The target was a bacterial transcriptional regulator.

Target sequence: MKTLTVKEEEIMGYFWEKGPLFVKQLLEFYDEPRPHFNTLSTIVRGLEEKGFLHHEVFGNTYQYYAVVSRDDFKKKTLKGVISKYFNNSYLGAVSSLVKEEDISVEELKQLIREVENANK

Starting nanobody (VHH), numbered sequentially rather than by an antibody scheme: EVQLLESGGGEVQPGGSLRLSCAASGFTLSGQMMSWYRQAPGKQREWVSVIGSKGETSYAESVKGRFTISRDNAKNTLYLQMSSLRAEDTAVYYCAKPKVIGGESYYYWGQGTLVTVKP

This is the structural model for those sequences.
């Protein structure tokens, strides 16, 4: 799965929440000052080229909708971070969070208990 | 003239199932992109699901895995099969047909059908 810029993730968020949109509709969600239509249209077309959106034709314009769910994106983004920064070591990533006190050892023990109970 | 008439709403207990129908007239539903939206009291209308002109489907995250959009071209009818219903699914449900962009409106809407999931 290709990576997204911050702006691209923001725009995907609108499609995940609002469903199919014309670029004109997407523009309406922005506060003033709004981006230019052509800027949004270029980004939306780029998201389709990356495989995140698909379009339907209506007259001389397109309505776009997401074909990659938010859940799928989250999972693959996490895997990408672990691949890039932790050499595919999932336990290495968890260890880093524990070392930095972002996750306590007690939280890890609780998670293990929950996983073991769900498997029963 | 394009008309959409939803039906099949009602009261249901949590975990229950309903199938909503949207009878279309004034156009052939086959090959059309169609959507379901819903509006809870005091909230903005929100997207639920879409079926594309070639039959591909997509769902809002809150309903994915529980709702299924489909159509029966012989009956010119769009469906929404809802299962594992929750209190937060309580809303008026609308089917929607996109309009050709060139005017001010984006969709034709039905009148809606109420789904109430009892607490």
């Amino acid at each position: 799965m290709k990576t997204l810029t911050v702006k691209e993730e923001e725009i995907m968020g609108y499609f995940w929440e609002k469903g199919p949109l014309f670029v004109k509709q997407l523009l309406e969600f922005y506060d003033e000052p709004r981006p230019h239509f052509n800027t949004l249209s270029t980004i939306v077309r780029g998201l389709e080229e990356k495989g995140f959106l698909h379009h339907e034709v209506f007259g001389n314009t397109y309505q776009y909708y997401a074909v990659v769910s938010r859940d799928d994106f989250k999972k693959k983004t996490l895997k990408g971070v672990i691949s890039k920064y932790f050499n595919n070591s999932y336990l290495g990533a968890v260890s880093s969070l524990v070392k930095e006190e972002d996750i306590s050892v007690e939280e890890l023990k609780q998670l293990i208990r929950e996983v073991e109970n769900a498997n029963k | 003239e394009v008309q959409l008439l939803e039906s099949g709403g009602g009261e249901v207990q949590p975990g229950g199932s309903l199938r909503l129908s949207c009878a279309a007239s004034g156009f052939t539903l086959s090959g059309q992109m169609m959507s379901w939206y819903r509006q809870a009291p005091g909230k903005q209308r929100e997207w639920v699901s879409v079926i594309g002109s070639k039959g591909e489907t997509s769902y809002a995250e809150s309903v994915k895995g529980r709702f299924t959009i489909s159509r029966d071209n012989a009956k010119n009818t769009l469906y929404l099969q809802m299962s594992s219903l929750r209190a937060e699914d309580t809303a008026v449900y609308y089917c929607a047909k996109p309009k050709v962009i060139g005017g001010e409106s984006y969709y034709y809407w039905g009148q809606g059908t109420l789904v109430t999931v009892k607490p």

All structures and all effects on binding described here were computed by a predictive model, and none was measured.

In the first step, the binder substitution S53N in CDR2 was predicted to weaken binding relative to the starting design. S53 had been hydrogen bonded to target E56 through both its backbone and its side chain. No reliable pose was obtained with asparagine, so the fate of those bonds could not be established. The starting design remained the running best.

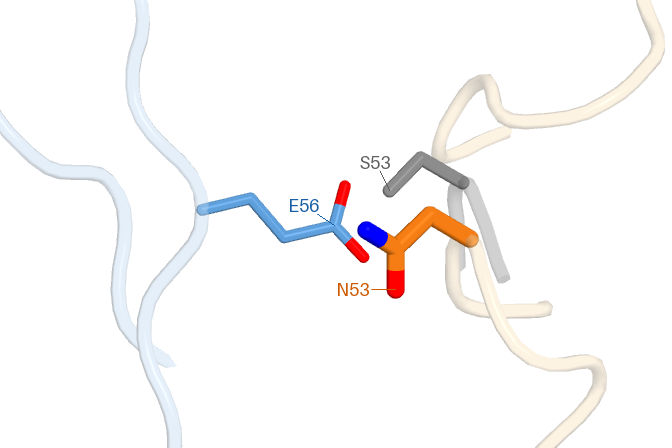
Binder substitution S53N beside target E56, with the old side chain in gray, the new one in orange and the target in blue. The close-ups each come from a single predicted structure, whose polar contacts are dashed; the description keeps to bonds found in a majority of the models.

E56S, also in CDR2 of the binder, scored below the starting design and was not kept. The binder's glutamate had formed hydrogen bonds with target H54 and Y65, both on strands. Serine may have been too short to reach them, although the modelled pose was too uncertain to confirm this.

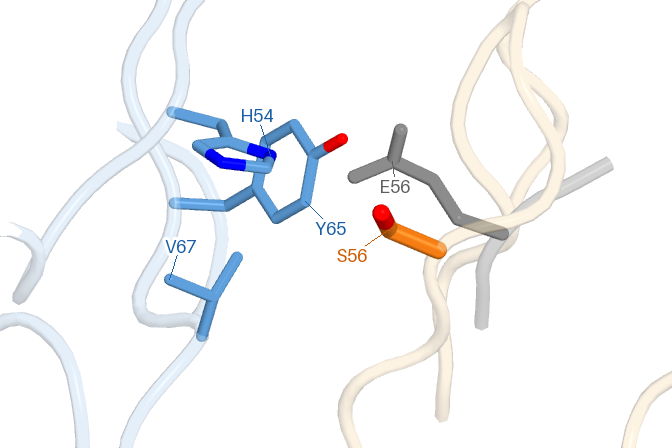
Binder substitution E56S with target H54, Y65 and V67.

With S105P in CDR3, computed binding went up, and the variant became the running best. S105 had made no consistent contact with the target, whereas the proline rested against target F22 in a loop and Q25 in a helix. Nearby contacts shifted as well: binder V100 came to lie against target F22 and F58, while binder I101 left F22 and T61. The proline ring probably supplied a nonpolar surface suited to the phenylalanine, and its constrained backbone may have favored the new arrangement of CDR3.

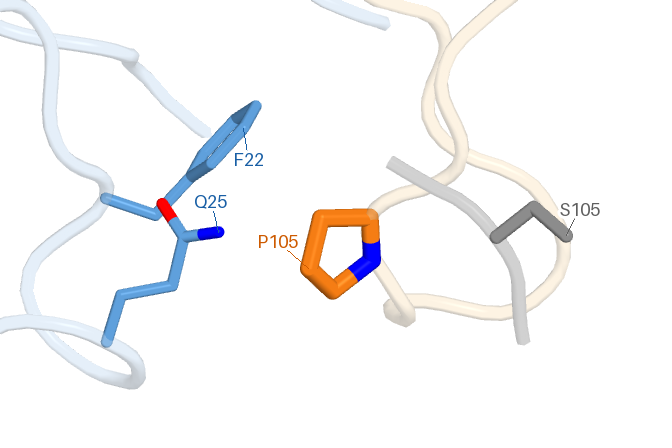
S105P with target F22 and Q25, the earlier binder superimposed on the new pose.

K99A, added to that design in the same loop, was predicted to stabilize the complex and was carried forward. The lysine had only grazed target F58, and the alanine was just as marginal against F22 and F58. Elsewhere, binder E61 lost its salt bridge to target R70. These contacts did not explain the gain, which may have come from removing a long, charged side chain that had no partner on the target.

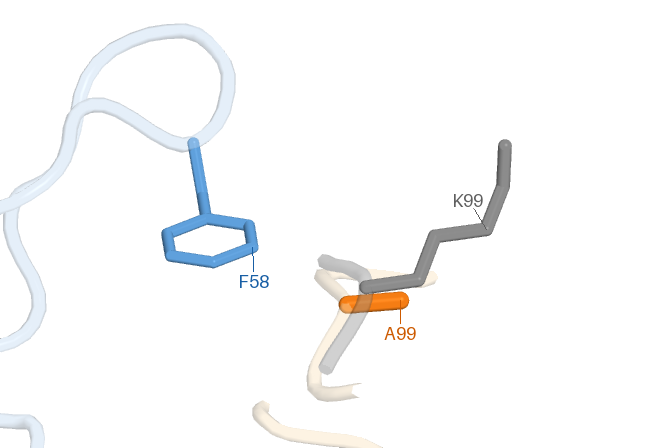
K99A beside target F58.

At the same position, A99S left computed binding essentially unchanged, and alanine was retained. Serine, like alanine, lay at the very edge of contact with target F22 and F58. The added hydroxyl appeared to be tolerated on a side chain this small, but it found no hydrogen bond to the target.

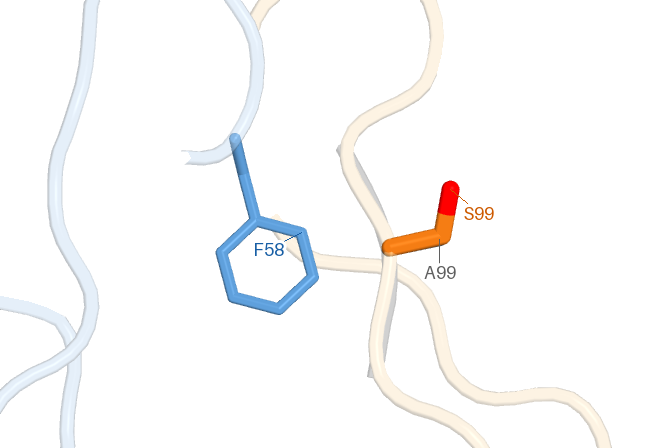
A99S beside target F58.

The next step, S53R in CDR2, was computed to be unfavorable and was discarded. Arginine kept the backbone hydrogen bond to target E56, replaced the serine's side-chain bond with a salt bridge and packing against that residue, and reached the backbone of target V57 with a hydrogen bond. However, binder E56 now sat close to target E56. Repulsion between the glutamates, or the cost of fitting a bulky residue here, may have outweighed the added contacts.

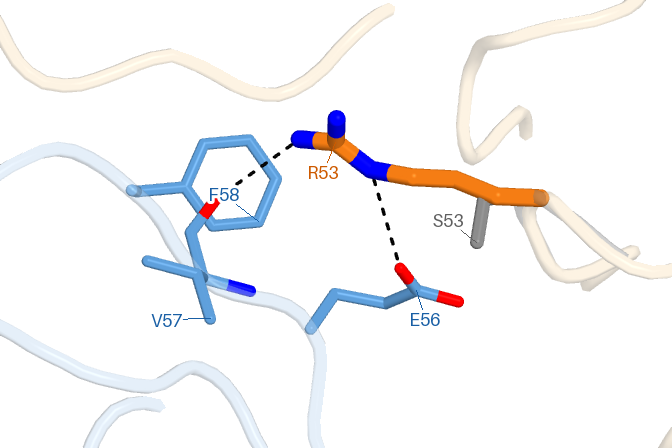
S53R with target E56, V57 and F58.

The binder substitution E56Y scored level with the running best, which kept its glutamate. The hydrogen bonds to target H54 and Y65 gave way to packing of the tyrosine against the same residues. Taken with the result for serine, this suggested that the position needed a side chain long enough to reach these rings, and that polar and aromatic contacts served about equally.

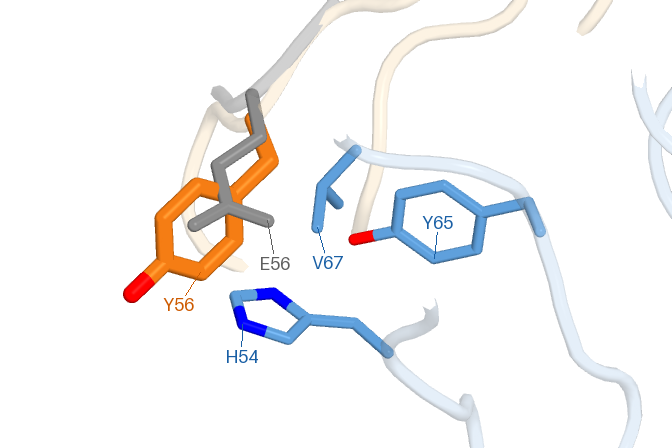
Binder substitution E56Y with target H54, Y65 and V67.

V100G in CDR3 was predicted to destabilize the complex severely and was rejected. Valine had lain against target F22 and F58, whereas glycine kept only a faint contact with F58. The binder also lost the hydrogen bond from its E56 to target Y65, the contact of P98 with target Q63, and the salt bridge from E104 to target K24. New contacts of binder Y106 with target F22 and Q25, and a restored bridge from binder E61 to target R70, did not compensate. The valine probably anchored CDR3 on the aromatic patch, and glycine would both remove that nonpolar surface and loosen the loop.

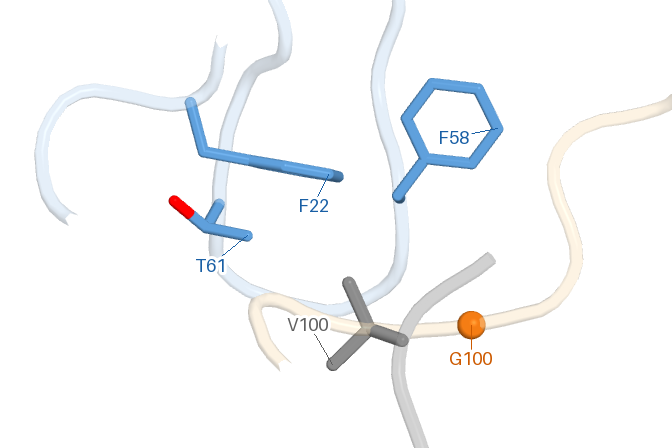
V100G with target F22, F58 and T61.

Computed binding went down with A99R, so alanine again stayed. Where alanine had brushed target F22 and F58, arginine brushed only F58. Binder V100 gained a contact with target T61, while binder P98 lost its contact with target Q63. Since both lysine and arginine fared worse than alanine, and serine matched it, the position appeared to prefer a small residue, although the effects of size and positive charge could not be separated.

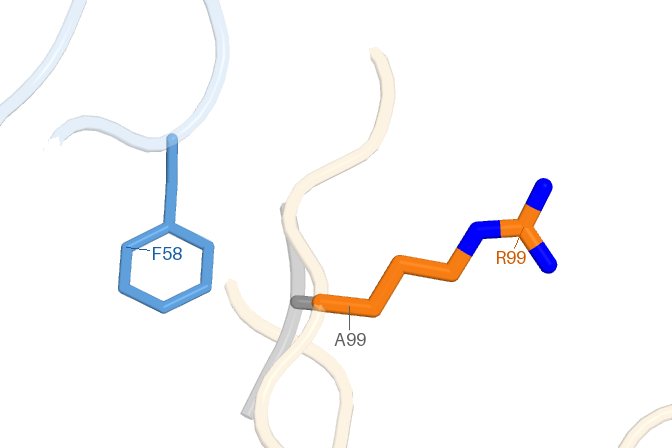
A99R beside target F58.

G52R in CDR2 was computed to be neutral and was not adopted. Glycine had scarcely reached target E56 and Y65, and arginine made a fuller contact with Y65, while binder V100 gained one with target T61. At the same time, binder E56 lost its hydrogen bonds to target H54 and Y65, and binder S58 lost its bond to the backbone of target A66. The added packing and the disturbed polar contacts may have cancelled out.

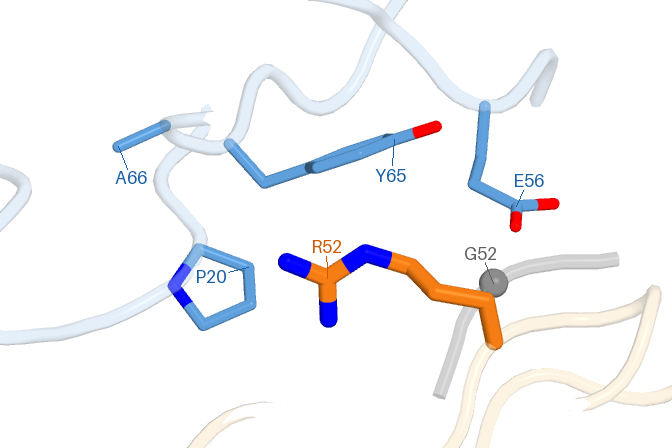
G52R with target P20, E56, Y65 and A66.

G52A, at the same site, was predicted to strengthen binding and joined S105P and K99A in the running best. Alanine also settled against target Y65, but it left the neighboring hydrogen bonds intact. In addition, binder E56 gained packing against target Y65 and V67, and binder E61 recovered its salt bridge to target R70. A methyl group was apparently enough to fill the space beside the tyrosine without displacing its neighbors.

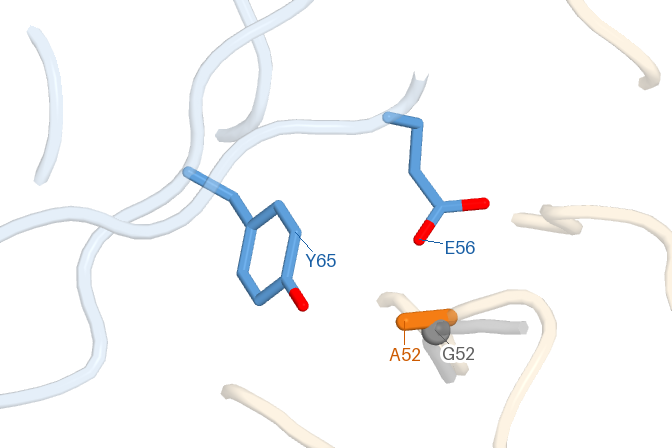
G52A with target E56 and Y65.

In CDR3, G103N made no appreciable difference to computed binding, and glycine was kept. Both residues formed a hydrogen bond to target K24 through their own backbone, which may explain why the side chain mattered little. The salt bridges from binder E61 to target R70 and K74 disappeared without an evident penalty.

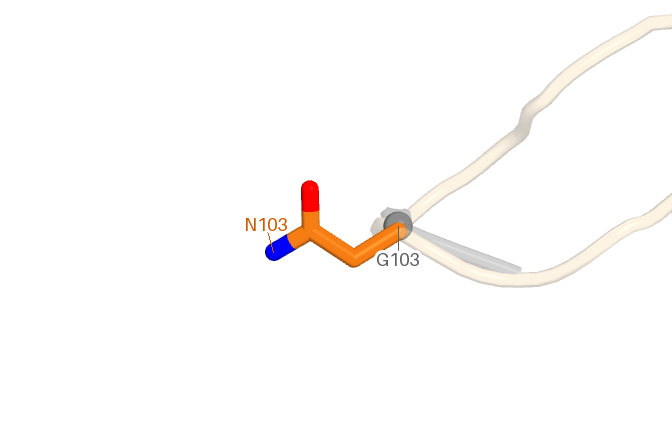
G103N, with no target residue near enough to be drawn.

P105N scored below the running best and was set aside. Proline had contacted both target F22 and Q25, and asparagine retained only F22. The backbone hydrogen bond from binder G103 to target K24 was lost, and binder E61 exchanged its salt bridges to target R70 and K74 for a contact with target D71. Proline had thus outscored both serine and asparagine, consistent with a benefit from its nonpolar ring, its rigidity, or both.

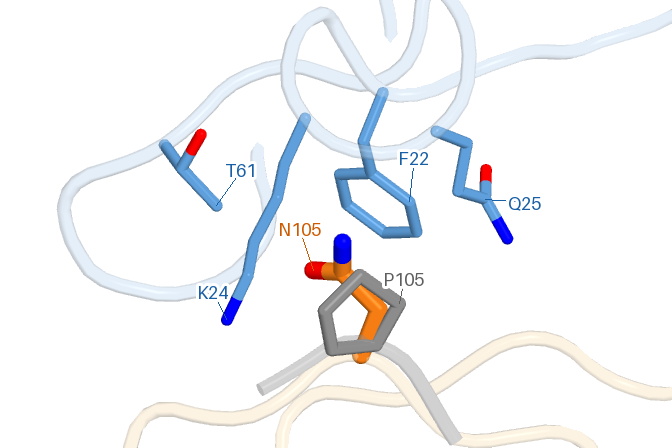
P105N with target F22, K24, Q25 and T61.

The neighboring substitution E104D was predicted neither to strengthen nor to weaken binding, and the running best stood. Aspartate preserved the salt bridge that glutamate had made with target K24, in a helix. The flexible lysine could presumably accommodate an acidic partner of either length.

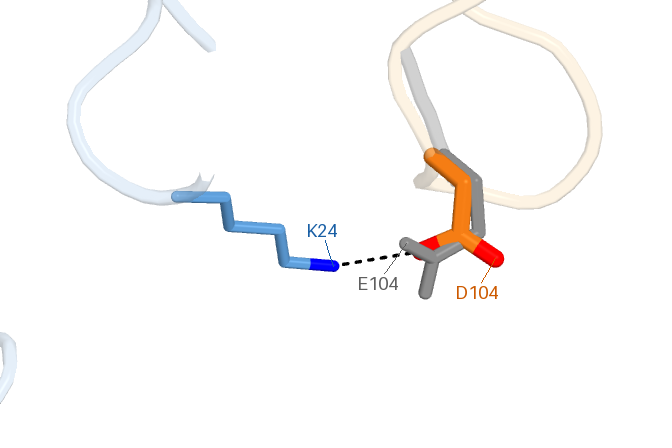
E104D beside target K24.

With P98T, also in CDR3, computed binding stayed about the same, and proline was retained. It had lain against target F58 and Q63, whereas threonine lay against F22 and F58. Binder G103 lost its backbone bond to target K24, and binder E61 traded its salt bridges for a hydrogen bond to the backbone of target R70. Continued contact with the aromatic patch may have been sufficient at this position.

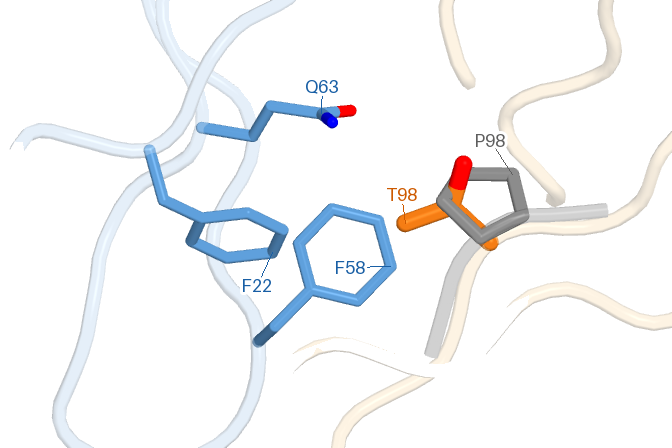
P98T with target F22, F58 and Q63.

E104Q scored on a par with the running best and was not carried forward. Removing the charge abolished the salt bridge to target K24, and glutamine found no lasting contact in its place. That bridge therefore seemed to contribute little, as is common when an ion pair must compete with water.

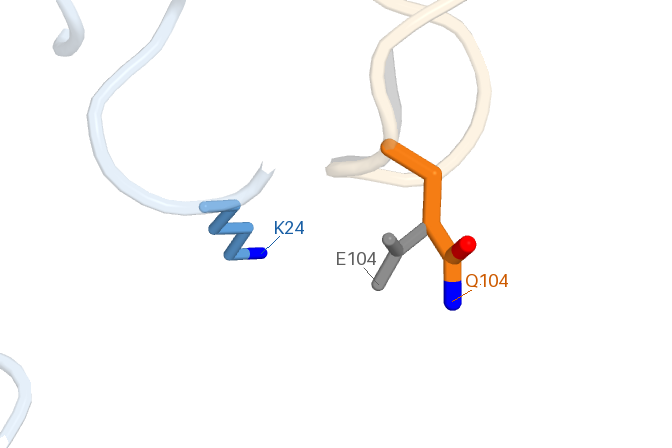
E104Q beside target K24.

The best design overall was G52A + K99A + S105P, which scored far above the starting design and had a confidently predicted interface.

Final sequence: EVQLLESGGGEVQPGGSLRLSCAASGFTLSGQMMSWYRQAPGKQREWVSVIASKGETSYAESVKGRFTISRDNAKNTLYLQMSSLRAEDTAVYYCAKPAVIGGEPYYYWGQGTLVTVKP

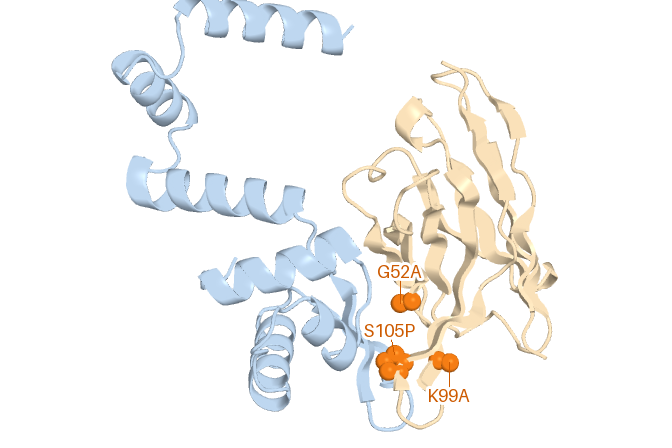
The whole final complex, with the target in pale blue, the binder in pale orange and the side chains that differ from the start as orange spheres.

Taken together, the predictions favored a binder that covered target F22 and F58 with compact nonpolar residues from CDR3. Replacing binder V100 with glycine caused the largest predicted loss, and proline was the preferred residue tried at position 105, against target F22 and Q25. Position 99 was best kept small, as alanine or serine, while position 98 accepted proline or threonine. The side chains tried at positions 103 and 104 were interchangeable.

Along the target's strands, the predictions favored a close fit from CDR2: alanine at binder position 52 against target Y65, serine at 53 hydrogen bonded to target E56, and glutamate or tyrosine at 56 reaching target H54 and Y65. Binder M33, W47 and V50 surrounded target P20, and binder S58, K64 and Y107 supplied polar contacts, but none of these was varied, so their preferences remained unknown.

The choices to avoid in the binder, on these predictions, were glycine at 100, lysine or arginine at 99, serine or asparagine at 105, asparagine or arginine at 53, and serine at 56. Salt bridges were a poor guide, since those of binder E61, E104 and R53 came and went without tracking computed binding. The modelled interface responded better to snug packing against the target's aromatic residues that left the surrounding hydrogen bonds in place.